The target was an ester cyclase from Ktedonobacterales, or possibly one domain of it. Its site centered on a loop running from Phe91 to Ile94, a helix bearing Thr125, Leu126, Leu129 and Glu130, and the following loop from Gly133 to Pro137.

Target sequence: MSIEQKKALVTDYVERVWNHADLAALDELTTDTFRYYLGGQPGRDHEQMRQLITMLHTAFPDWRVEIVEMVAEANTVVIRWQGDVTHLGPFQGIAATGKHIAVNGINMYHIREGKIEAEWEQTHTLGMLEQMGVLPPGQDKPARI

The starting design, a 63-residue minibinder, met this surface with its second and third helices.

Starting sequence: SVKYFADALFSKDLNREELLELFKELAKDFKEMIKSGSIDPEESELYRSLALIMFDKIMAFPQ

All structures were computed, and every verdict on binding was a prediction from a modeled interface, not a measurement. Each design was made from, and compared with, the best so far, called the parent.

The first design made the substitution Phe30Leu in the binder's second helix, where the aromatic ring had rested on target Pro136. What followed for predicted binding was a large impairment. Leucine still reached Pro136, and binder Lys31 gained a hydrogen bond to the backbone of target Val134, but binder Ala27 lost touch with that valine. A flat ring probably seated this helix better than a branched chain could.

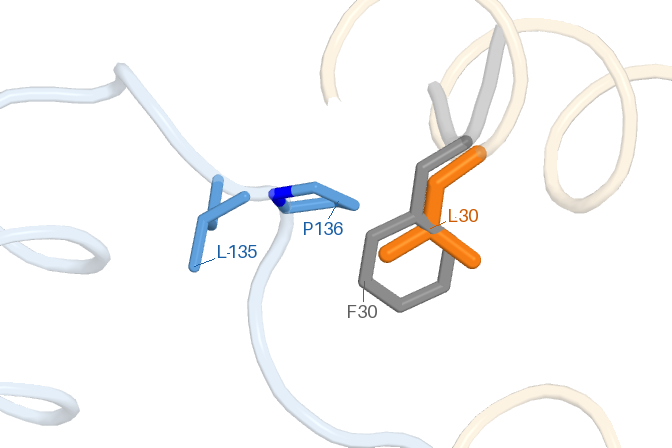
Phe30Leu beside target Leu135 and Pro136, with the old side chain in gray, the new one in orange and target residues in blue. The close-ups each come from a single predicted structure, whose polar contacts are dashed; the discussion ignores those that don't recur across predictions.

In Lys31Leu+Ile58Asn, the lysine had hydrogen-bonded to the backbone of target Gly133 and lain along Val134, Leu135 and Pro136, while the third-helix isoleucine had only grazed target Gln92. Once both substitutions were introduced, the design became a far weaker predicted binder. It had no reliable modeled placement. Leucine's side chain cannot donate a hydrogen bond, though the polar asparagine could also have been responsible.

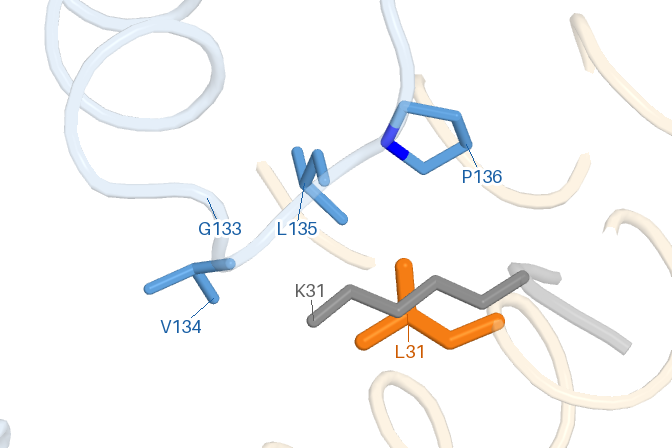
Lys31Leu beside target Gly133, Val134, Leu135 and Pro136.

Phe30Thr+Ile58Leu changed the ring on target Pro136 and the isoleucine at the edge of target Gln92. Its computed affinity was seemingly much lower than the parent's. How it would dock was uncertain. Small, polar threonine was a likely cause, given the result with leucine at position 30, but the two substitutions were not separated.

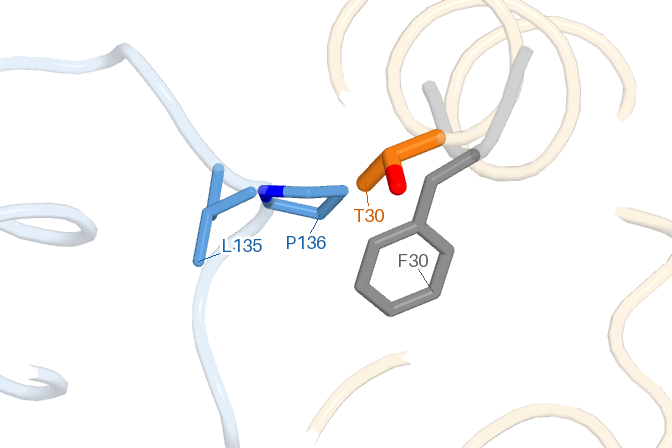
Phe30Thr, laid onto the parent's pose, near target Leu135 and Pro136.

Ile58Phe altered only the residue that brushed target Gln92. Taken alone, it was predicted to bind far less tightly than the parent. No dependable arrangement emerged. So marginal a contact hardly explained this; the larger ring may have crowded the interface or the binder's own helices.

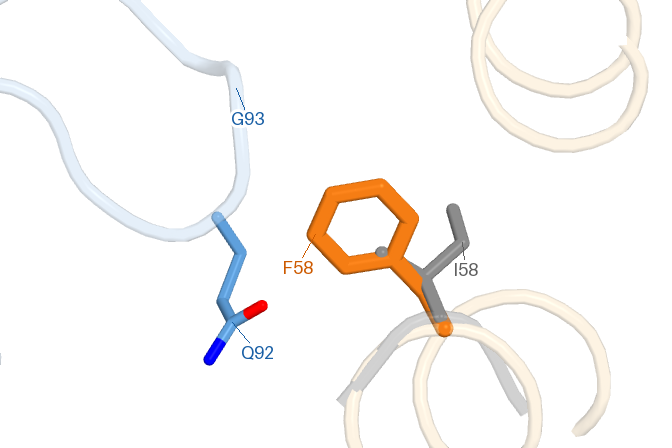
Ile58Phe, laid onto the parent's pose, near target Gln92 and Gly93.

Arg16Lys+Phe23Ala replaced two second-helix residues, an arginine hydrogen-bonded to target Gln92 and a phenylalanine lying against target Leu129 and Val134. With both in the sequence, expected affinity was much lower. The binder found no convincing position. Alanine removed a broad hydrophobic surface and lysine lacked arginine's forked hydrogen-bonding group, so either might have mattered.

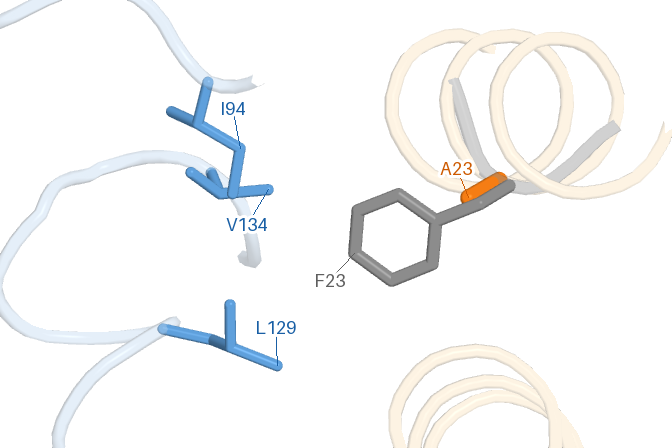
Phe23Ala, laid onto the parent's pose, near target Ile94, Leu129 and Val134.

The third helix was changed by Arg48Ile+Leu52Lys. The arginine had formed a salt bridge with target Glu130, hydrogen-bonded to the Pro137 backbone and leaned on Leu126; the leucine had covered target Thr125. The predicted consequence was severely impaired binding. The binder docked differently, and neither new residue held a steady contact. The pair had removed a charge from beside its partner and put one at a formerly nonpolar contact, plausibly spoiling the original fit.

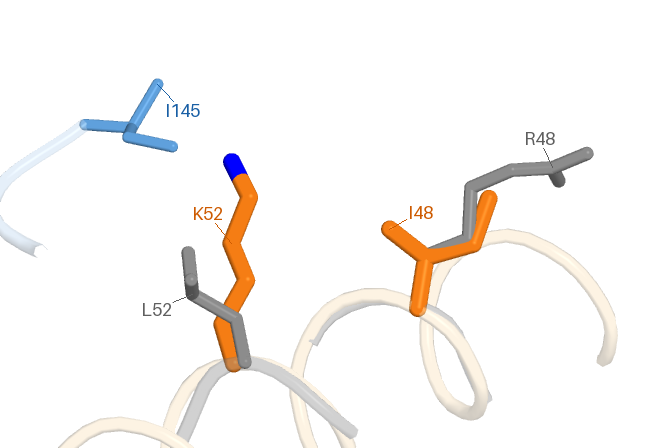
Arg48Ile+Leu52Lys, with the parent laid onto the new pose, near target Ile145.

Leu19Ala+Met33Leu involved second-helix residues that had no lasting contact with the target. With these introduced, the design became a weaker binder in the prediction. The new residues also stayed clear, yet binder Lys24 lost its hydrogen bond to the target Gly93 backbone, and binder Ala27 parted from target Val134. Altered packing within the binder may have shifted the helix.

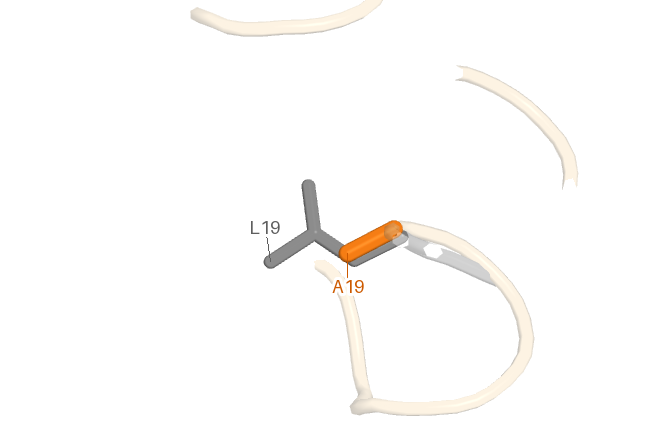
Leu19Ala, with no target residue close enough to be drawn.

Leu20Ala shortened a second-helix side chain that had lain over target Gly93. Its modeled affinity appeared to be far below the parent's. The complex could not be placed with confidence. Glycine has no side chain to meet a partner halfway, so leucine's reach was probably needed to cover this stretch of backbone.

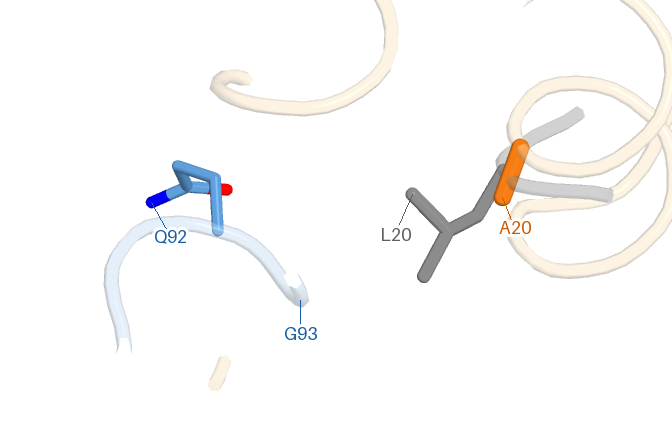
Leu20Ala beside target Gln92 and Gly93.

Leu20Thr+Phe30Leu changed the residues touching target Gly93 and Pro136, respectively. The prediction was that this design might well bind much less tightly than the parent. Its placement was unresolved. Because Phe30Leu had been costly by itself, the result said little about threonine.

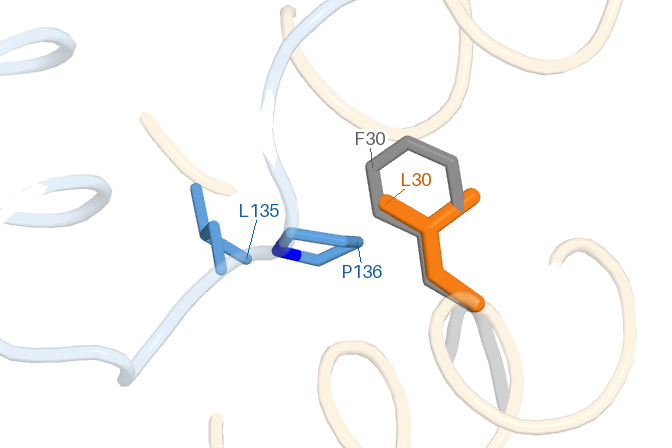
Phe30Leu beside target Leu135 and Pro136.

In Ala27Arg+Gln63Met, the second-helix alanine had nestled against target Val134, and the C-terminal glutamine had skimmed target Gln51 and Gln92. Once these were in the sequence, predicted affinity fell sharply. No trustworthy docking was obtained. A long, charged arginine seemed ill suited to a space where a methyl group had met a valine, although this design could not apportion the effect.

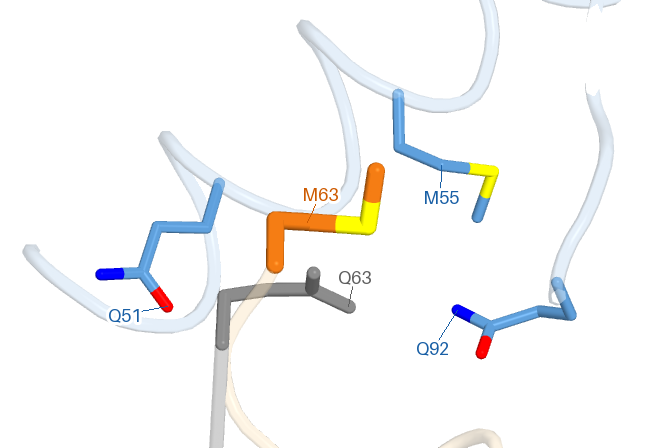
Gln63Met beside target Gln51, Met55 and Gln92.

Leu9Phe+Gln63Met combined the same terminal substitution, near target Gln51 and Gln92, with one at a first-helix leucine that made no steady target contact. What followed for computed binding was enhancement, and this design became the parent. Phe9 remained off the interface, while Met63 settled against a target helix at Gln51, Leu52 and Met55. Binder Ala60 also reached target Gln41, and binder Lys31 added a hydrogen bond to the target Val134 backbone. Flexible, nonpolar methionine plausibly suited this largely hydrophobic patch, but Phe9 may have helped from within the binder. The result also pointed to Arg27 as the likelier liability in the preceding design.

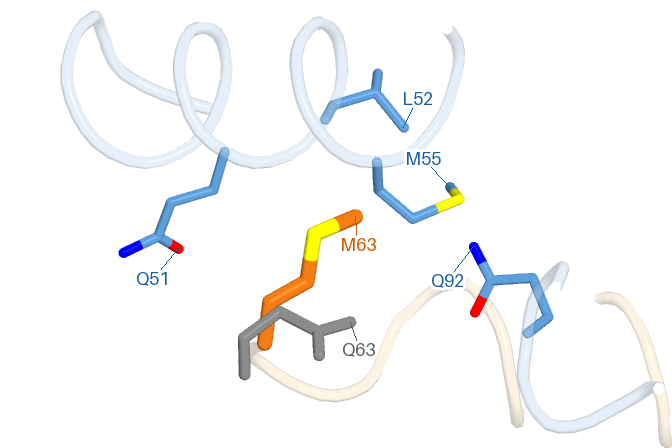
Gln63Met beside target Gln51, Leu52, Met55 and Gln92.

Phe30Ile again replaced the ring resting on target Pro136. Once it was introduced, the design was modeled as a much weaker binder. Isoleucine kept that contact and binder Leu52 picked up target Leu126, but binder Arg48 lost its hydrogen bond to the target Pro137 backbone. As with leucine, merely touching the proline seemed insufficient, consistent with the favorable stacking of aromatic rings on proline.

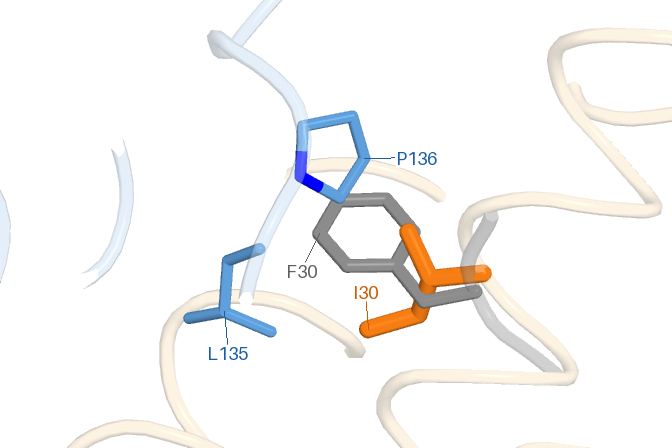
Phe30Ile beside target Leu135 and Pro136.

Lys31His changed the residue that was now hydrogen-bonded to the backbone of target Gly133 and Val134 while lying along Val134 to Pro136. Its predicted affinity was seemingly higher than the parent's, and it was carried forward as the new parent. Histidine retained the hydrogen bonds and the packing against Leu135 and Pro136, though not against Val134. With no contact added, the reason was uncertain; a compact ring may have made the same bonds with less flexibility to lose.

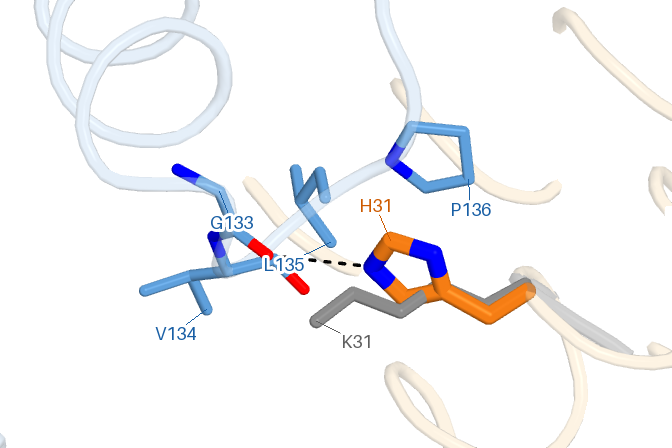
Lys31His beside target Gly133, Val134, Leu135 and Pro136.

Ala51Arg enlarged a third-helix residue that had sat against target Leu135. On its own, this substitution was expected to give far looser binding than the parent's. The model offered no credible position for the binder. Arginine probably brought too much bulk, as well as a charge, to a close hydrophobic contact.

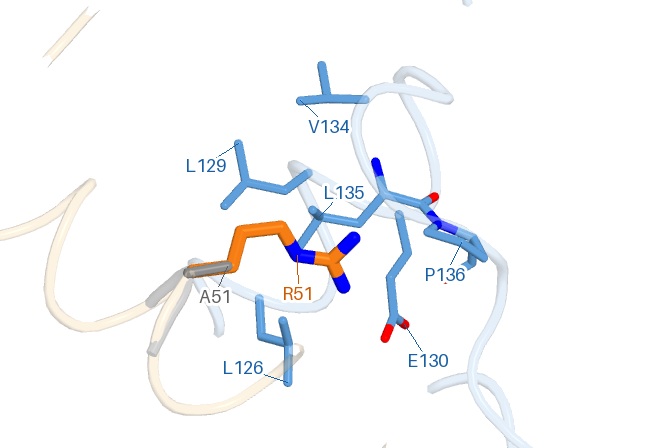
Ala51Arg, laid onto the parent's pose, near target Leu126, Leu129, Glu130 and Val134 to Pro136.

Ala51Leu put an uncharged side chain at the same contact with target Leu135. With it in the sequence, computed affinity was much lower. Leucine still touched Leu135, but binder Ala27 came away from target Val134. Since both larger residues fared badly, size was the likely problem, with extra bulk perhaps propping the surfaces apart.

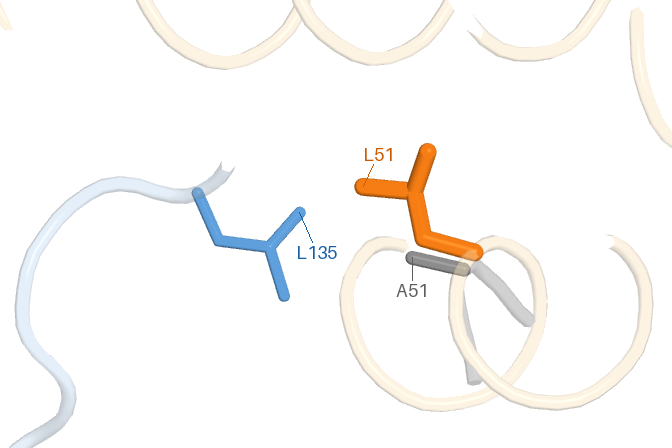
Ala51Leu beside target Leu135.

The binder was then changed by His31Lys+Ala60Ser, replacing the histidine on the target's Gly133 to Pro136 loop and the third-helix alanine against target Gln41. The predicted effect on binding was impairment, so the parent was kept. Lysine regained packing on Val134 but hydrogen-bonded only to Gly133, while serine still touched Gln41. This agreed with the earlier preference for histidine, leaving serine's own effect unknown.

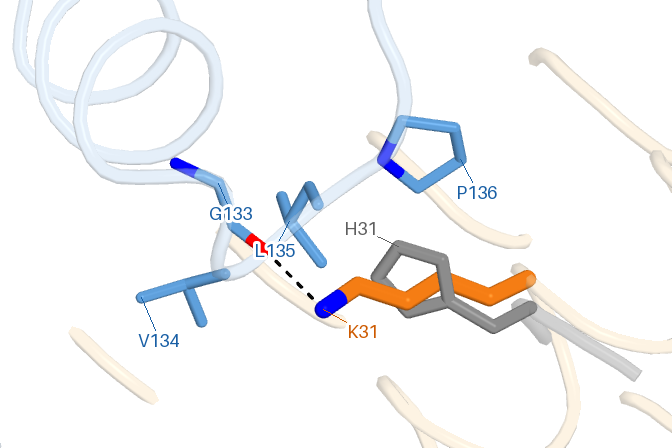
His31Lys beside target Gly133, Val134, Leu135 and Pro136.

The best design overall carried Leu9Phe+Lys31His+Gln63Met. It had a confidently modeled interface and was predicted to bind far better than the starting design.

Final sequence: SVKYFADAFFSKDLNREELLELFKELAKDFHEMIKSGSIDPEESELYRSLALIMFDKIMAFPM

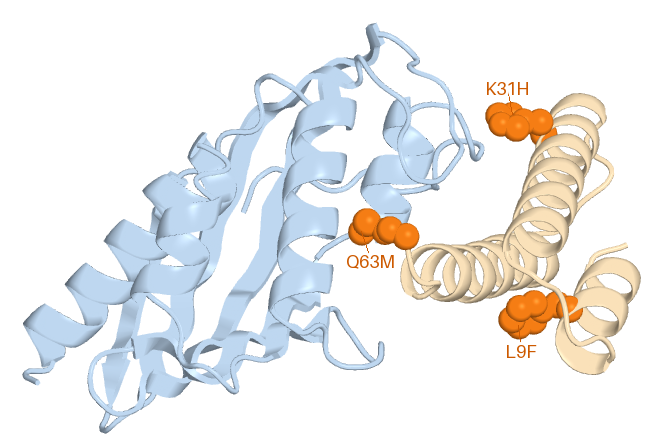
The final complex, with the target in pale blue, the binder in pale orange and the side chains that differ from the start as orange spheres.

The predictions favored a close fit around the target's Gly133 to Pro137 loop: aromatic Phe30 on Pro136, His31 hydrogen-bonding to the backbone, and small Ala51 against Leu135. They also favored the reach of binder Leu20 over target Gly93, and retention of binder Ile58. Paired substitutions gave weaker support for keeping the binder's Phe23 and small Ala27 against target Val134, Arg48 opposite target Glu130, Leu52 on target Thr125, and Arg16 at target Gln92. Binder Phe55, which spanned the target's Phe91 loop and Leu129 helix, was never varied. Nonpolar Met63, together with Phe9, extended the interface to target Leu52 and Met55. The changes to avoid, by these predictions, were nonaromatic residues at binder position 30, shortening at 20, added bulk at 51 or 58, and probably a large charged residue at 27.